Mutating a nanobody against a Roseburia DUF3846 protein

The target is a DUF3846 domain-containing protein from Roseburia, or possibly one domain of it: MKIIKVSTDLKIEECDFLKMNYQEQLKIVNNLIGNGCSSYEIVYPVRLYTELGMSNNPDIEPNKSVCMLVDEEGLSKGIDINIVGSYLYRTDLHGNPIAGNVVFAGLTRRDGVLQISALQDDIEKELMLKLTYLIISFNWLLNP

The starting binder is a nanobody of 112 residues: EVQLVESGGGLVQAGGSLRLSCVASGIVDDLFEMAWYRQPPGNERDWVATIYGPFTYYADSVKGRFTVSRDNAKNTLYLQMNSLEPEDTATYYCWDVERRIWGQGTLVTVSS

Structure prediction before any mutation:
């Protein structure tokens, strides 16, 4: 049962994710994000939905769900932009860029409450391939 | 030691334009990731714009009005501010993200 971290310096890391209560989830995710993260927020990687058929709706497509977990205060802290997260979020259409490390997780709903989960195995595998491609592409663009 | 010095602030009428400069002094290899922040009077510092290699990012409140750019030959970061509004009144700071260095700021006052 896995989640995926992409750092601002374009490294990918698979992380084990155990089912846990909200307080434990907050601590583990904040530690993965790092940089003094005290609170994360859920943001939606729109390009994964439109390009790979993944979902932000665990009520309809729970086996395809994916989100990004980011430092709620990353921009105000002056932390590096995450170009992979910002690209997947579509900051060209809306919102601020993503700053800091990004954690990709699944979504579930329990008693009307949206919660994070591990990625489904097939989604994790497909996401790893996409993220690897993006990292190679961005490294090429940054170092022509 | 690297220092950042902002300039170009001043008093301007609403609808006017200003260009801010941020000159990096000292031994500087590259201004690869740089940002502009602003602090309105009595408020916290807010993110305005970032340049990251060839990419630029803007806060929604300034999109279409502000343009960040860089001249590596002069080790200078620019912020072109057009269609200024009274809400743009702030002290503007440049931020070197990699080196974690703030400039001392330049005051912009937009009168109605």
């Amino acid at each position: 049962m896995k989640i995926i971290k992409v750092s601002t310096d374009l490294k990918i890391e698979e992380c084990d994710f155990l089912k846990m209560n909200y307080q434990e989830q907050l601590k583990i995710v904040n530690n993965l994000i790092g940089n003094g993260c005290s609170s994360y927020e859920i943001v939606y990687p729109v390009r994964l939905y439109t390009e790979l058929g993944m979902s932000n709706n665990p009520d309809i497509e729970p086996n395809k769900s994916v989100c990004m977990l980011v430092d709620e205060e990353g921009l105000s802290k002056g932390i590096d932009i995450n170009i992979v997260g910002s690209y997947l979020y579509r900051t060209d259409l809306h919102g601020n860029p993503i700053a800091g490390n990004v954690v990709f997780a699944g979504l579930t709903r329990r008693d009307g409450v949206l919660q994070i989960s591990a990625l489904q195995d097939d989604i994790e595998k497909e996401l790893m391939l996409k993220l690897t491609y993006l990292i190679i592409s961005f490294n090429w663009l940054l170092n022509p | 030691e690297v220092q950042l010095v902002e300039s170009g602030g001043g008093l301007v009428q609403a609808g006017g334009s200003l260009r801010l400069s941020c000159v990096a002094s000292g031994i500087v290899d590259d201004l690869f990731e740089m940002a502009w922040y602003r602090q309105p009077p009595g408020n916290e510092r807010d993110w305005v714009a970032t340049i990251y290699g060839p990419f630029t990012y803007y806060a929604d409140s300034v999109k279409g009005r502000f343009t960040v750019s860089r001249d590596n030959a002069k080790n200078t970061l620019y912020l072109q501010m057009n269609s200024l509004e009274p809400e743009d009144t702030a002290t503007y700071y440049c931020w070197d993200v990699e080196r974690r260095i703030w400039g001392q700021g330049t005051l912009v006052t937009v009168s109605s």

Residues are numbered sequentially along each chain, without an antibody numbering scheme. Every structure and binding effect we discuss comes from computation, and none has been measured.

The site has two parts. One stretch of the target runs from helical L75 and K77 into a loop carrying G78, I79, D80 and I81. The other is a largely hydrophobic surface formed by helical I83, T91, F138, L141 and L142, with the loop residue P97 nearby.

The nanobody meets the first stretch with Y37 in its framework, E33 in CDR1, and W95 and V97 in CDR3. It covers the hydrophobic surface with Y52, F55 and Y57 in CDR2, while its framework W47 lies against the target's L75, N96 and P97. Each step mutates the best design so far, which we call the parent sequence, and is compared with it. Mutations are always in the binder.

Step 1. We begin with Y52K/E98D. In CDR2, Y52 rests against the target's I81, I83 and L142, while E98 in CDR3 has no lasting contact. The pair is predicted to impair binding severely, and we keep the starting sequence. No reliable bound structure emerges. Putting a charge among three hydrophobic side chains is the likelier problem, though the two mutations are not separated.

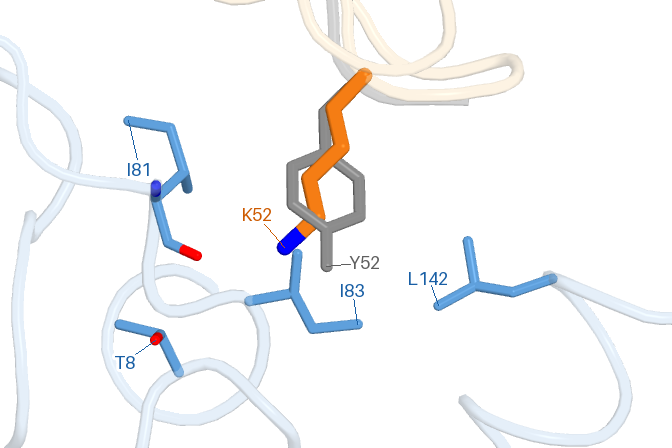
Y52K is laid onto the parent's pose near target I81, I83 and L142, with the old side chain gray, the new one orange and target residues blue. Throughout, dashed lines are the polar contacts of just the one model drawn; a bond that most other predictions lack is treated as absent in the text.

Step 2. F55Q/Y57H changes two CDR2 rings. F55 touches the target's F138, L141 and L142, and Y57 touches its I81 and P97. The calculation strongly disfavors this variant and cannot place it with confidence. Both replacements are more polar, so lost hydrophobic packing is a reasonable guess, at either position or both.

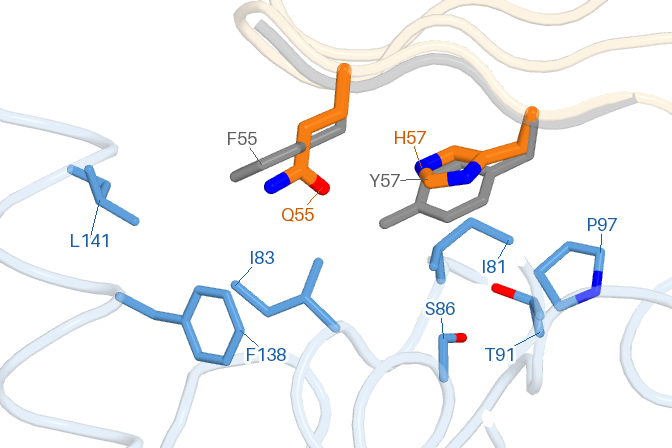
F55Q and Y57H are overlaid on the parent's pose, with target I81, P97, F138 and L141.

Step 3. F55L alone replaces the ring that lies on the target's F138, L141 and L142. It is predicted to improve binding, and the variant becomes the parent sequence. L55 keeps L141 and reaches I83, giving up F138 and L142. Elsewhere, the binder's P54 now meets L141, and its D60 forms a hydrogen bond to the target's G95 backbone. A smaller side chain that is still hydrophobic may let CDR2 settle more comfortably.

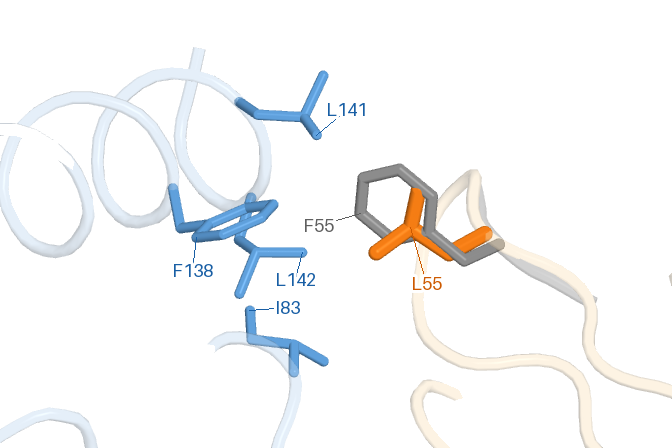
F55L is shown among target I83, F138, L141 and L142.

Step 4. Next comes Y57M/R100H. Y57 sits on the target's I81 and P97, and R100 in CDR3 only grazes its N35. The result is a large predicted loss, with no dependable pose. Methionine is hydrophobic but flexible, and may be a poor substitute for a flat ring, although R100H could contribute too.

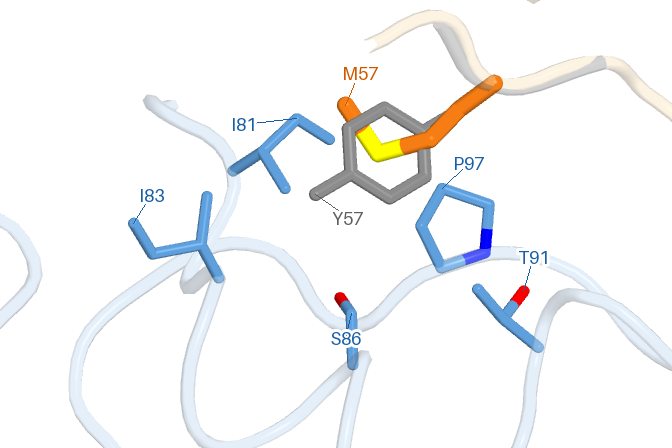
Y57M is placed on the parent's pose beside target I81, I83 and P97.

Step 5. Y57K changes only the tyrosine that covers the target's I81 and P97. This is expected to hurt badly, and the model finds no convincing complex. Here we can assign the effect to one position. Lysine probably loses the broad face of the ring while bringing a charge to a nonpolar surface.

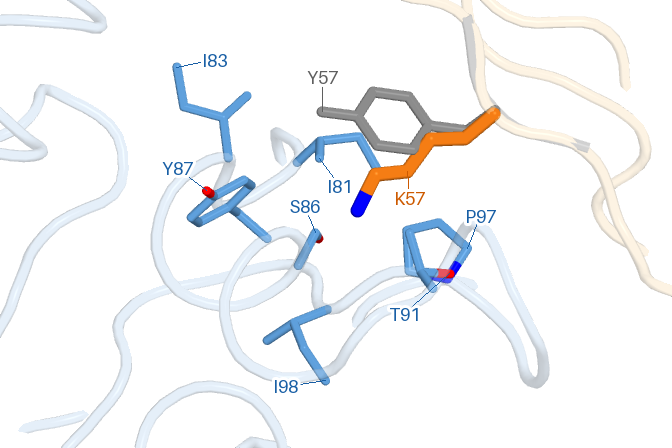
Y57K is overlaid on the parent's pose near target I81, I83, T91 and P97.

Step 6. We move to CDR1 with E33W. E33 presses against the target's D80, although both are negatively charged, and hydrogen bonds to the I81 backbone. Tryptophan is predicted to be very harmful, and the binding geometry becomes uncertain. It removes the like charge, but is probably too bulky here and unlikely to reproduce the backbone bond.

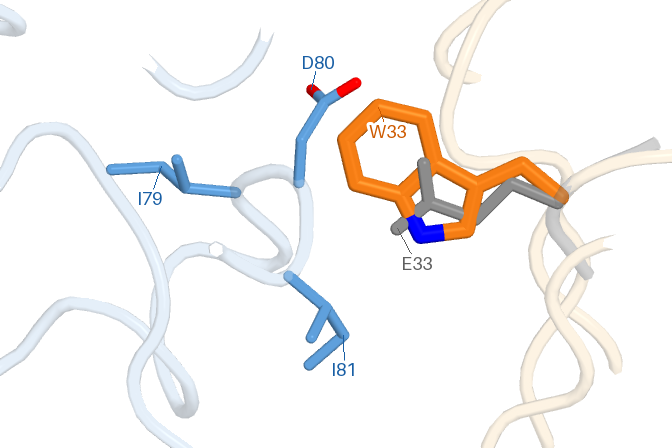
E33W is laid onto the parent's pose at target I79, D80 and I81.

Step 7. Y57P again replaces the binder's ring over target I81 and P97. The calculation comes out heavily against it and offers no trustworthy contacts. Proline has little reach and no backbone NH to donate, so it could both uncover the target surface and distort the binder's strand.

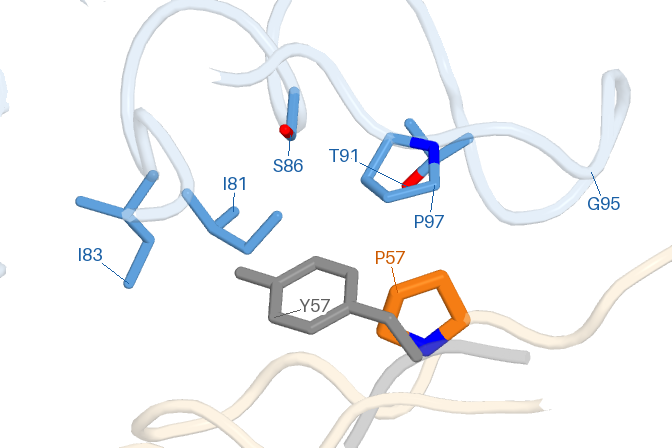
Y57P appears with target I81, I83, G95 and P97.

Step 8. In Y57W/W95N, one tryptophan arrives and another leaves. Y57 contacts the target's I81 and P97, while W95 in CDR3 lies on its G78 and hydrogen bonds to that residue's backbone. Together they are predicted to impair binding greatly, and no clear pose remains. A glycine leaves room for a broad ring to lie close, which asparagine cannot imitate. The larger ring at 57 may also fit poorly.

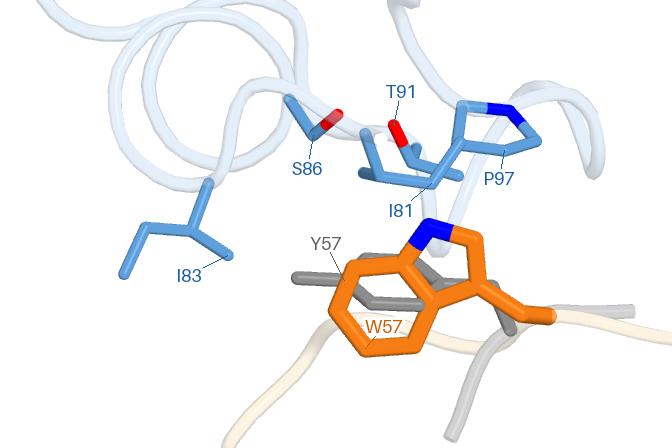
Y57W is drawn beside target I81, I83, T91 and P97.

Step 9. Now we try A59N/W95F. A59 in CDR2 just brushes the target's N96, and W95 has both packing and a hydrogen bond at G78. We get a large predicted loss and no reliable placement. Phenylalanine keeps a ring but lacks tryptophan's NH donor. That could explain the result, but A59N has not been ruled out.

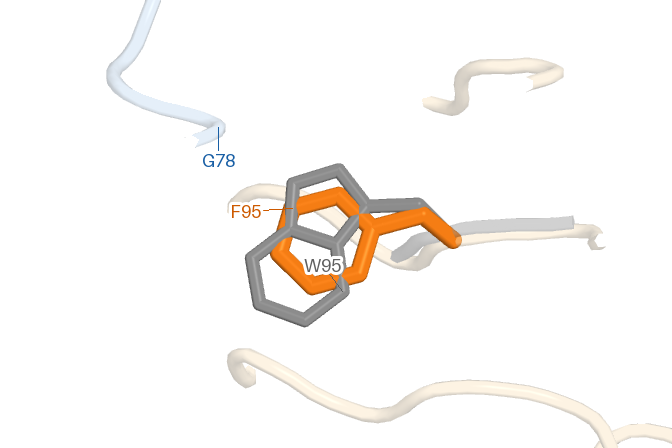
W95F is overlaid on the parent's pose next to target G78.

Step 10. F32L/R100Y alters F32 in CDR1, which touches the target's L142, and R100, which skims its N35. The combination is strongly disfavored by the calculation, which settles on no bound arrangement. These modest contacts do not explain so large an effect.

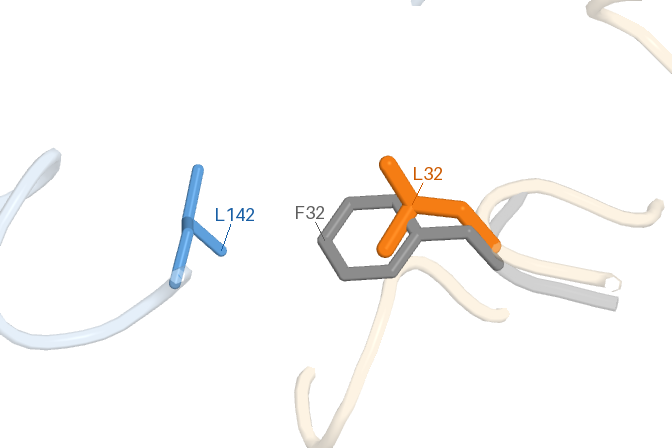
F32L is placed on the parent's pose near target L142.

Step 11. T50K/Y57F changes two CDR2 residues that touch the target's I81, with Y57 also reaching P97. This is expected to hurt a great deal, and the pose is again unresolved. A long, charged lysine may crowd I81. Because it comes along with Y57F, we cannot tell whether the tyrosine's hydroxyl matters.

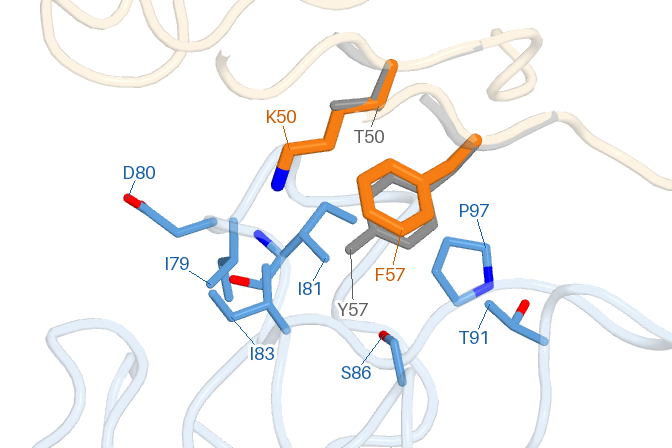
T50K and Y57F are laid onto the parent's pose around target D80, I81 and P97.

Step 12. F32H/E33Q changes neighbors in CDR1. F32 lies against the target's L142, and E33 sits by its acidic D80 while bonding to the I81 backbone. The pair is predicted to be helpful and joins F55L in the parent sequence. Q33 retains the packing on D80 and the backbone bond. H32 has no persistent target contact, and the binder's Y52 loses touch with I81. Removing the repulsion while keeping glutamate's shape is a plausible explanation, and fits the result with bulky tryptophan, but neither mutation is tested alone.

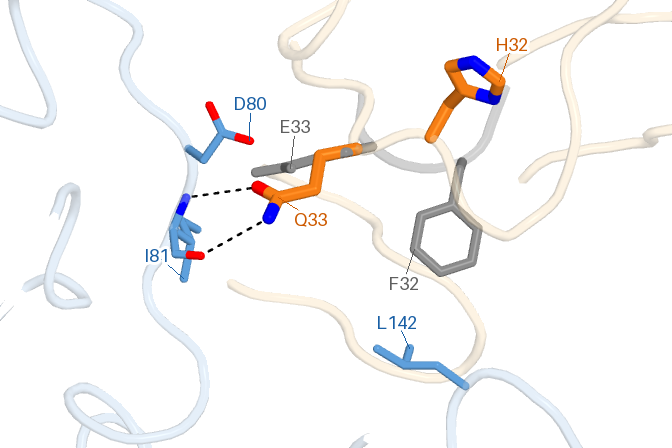
F32H and E33Q are shown with target D80, I81 and L142.

Step 13. L31K replaces a CDR1 leucine that leans on the target's L142. It is predicted to be very harmful, with no credible pose, so the parent sequence stays. The likely cost is a hydrophobic contact that this parent still depends on.

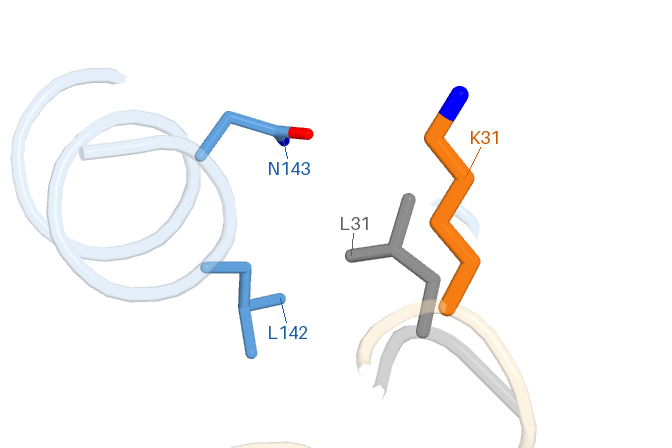
L31K is overlaid on the parent's pose near target L142 and N143.

Step 14. G53S/Y57R returns to CDR2, where G53 lightly touches the target's L142 and Y57 rests on I81 and P97. The calculation predicts a large loss and leaves the complex ill defined. Arginine may suit this nonpolar surface as poorly as lysine did, and serine could also restrict a turn that relies on glycine's flexibility.

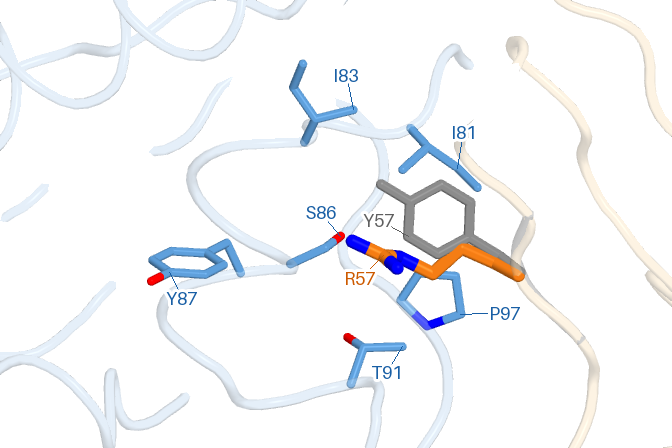
Y57R is placed on the parent's pose among target I81, I83, T91 and P97.

Step 15. L31K/V97N combines the change at the leucine on target L142 with one in CDR3, where V97 lies against target D80. The outcome is a large predicted gain, and both mutations enter the parent sequence. N97 hydrogen bonds to D80 and to the G78 backbone. K31 only grazes the target's N143, and the binder's Y57 picks up T91. Since L31K alone was strongly disfavored in the same parent, V97N makes the difference here. Its amide probably satisfies polar groups that valine merely covered, which may make the leucine contact dispensable. We do not learn whether K31 adds anything beside N97.

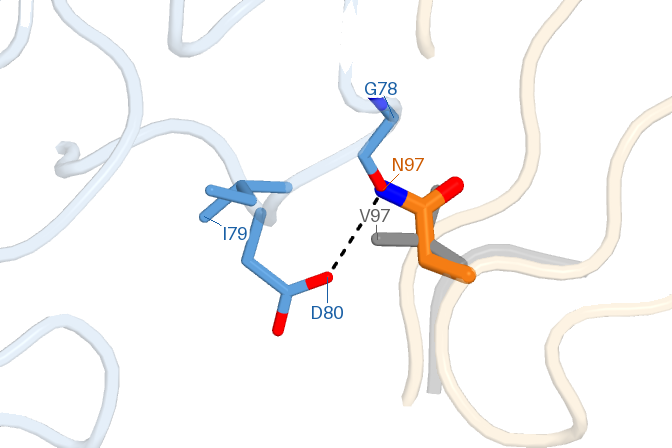
V97N is shown at target G78, I79 and D80.

Step 16. Y52P/Y57H replaces two CDR2 tyrosines. Y52 now touches the target's I83 and L142, and Y57 spans I81, I83, T91 and P97. The pair is predicted to impair binding sharply, leaving no well-supported pose, and is not kept. Both replacements are smaller and probably cover less of the hydrophobic surface, while proline may also distort the loop.

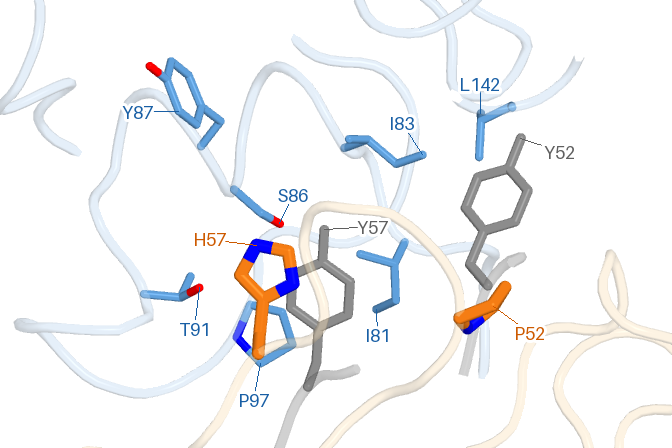
Y52P and Y57H are drawn with target I81, I83, T91, P97 and L142.

The best design is the one from step 15. It carries L31K/F32H/E33Q/F55L/V97N, has a confidently modelled interface, and is predicted to bind far better than the start. Its sequence is: EVQLVESGGGLVQAGGSLRLSCVASGIVDDKHQMAWYRQPPGNERDWVATIYGPLTYYADSVKGRFTVSRDNAKNTLYLQMNSLEPEDTATYYCWDNERRIWGQGTLVTVSS

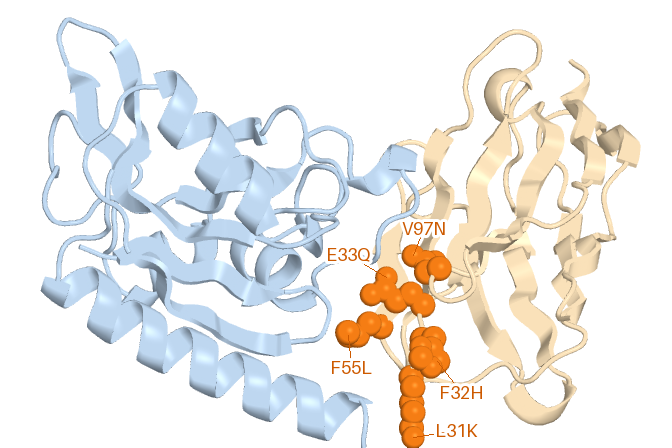
The whole final complex has the target in pale blue and the binder in pale orange, with side chains that differ from the start as orange spheres.

So what does this target want? Along its K77 to I81 stretch, the predictions favor compact, neutral hydrogen-bonding side chains next to D80. The binder's N97 bonds to D80 and the G78 backbone, and Q33 to the I81 backbone. W95, Y37 and R100 add bonds to the target backbone at G78, L75 and K77, respectively. Tryptophan at 33 is disfavored, and an acid there is probably best avoided.

On the hydrophobic surface, the predictions favor nonpolar packing. The binder's Y57 covers target I81, I83, T91 and P97, and Y52 covers I83 and L142, with support from W47, T50 and P54. At 55, leucine is preferred to phenylalanine. Every variant that replaces Y57, Y52 or W95 is a large predicted loss, though only Y57K and Y57P isolate the position. The predictions therefore favor keeping those rings and avoiding charge or proline in the CDR2 positions that pack against the target. At the binder's position 31, they accept lysine only in the company of N97.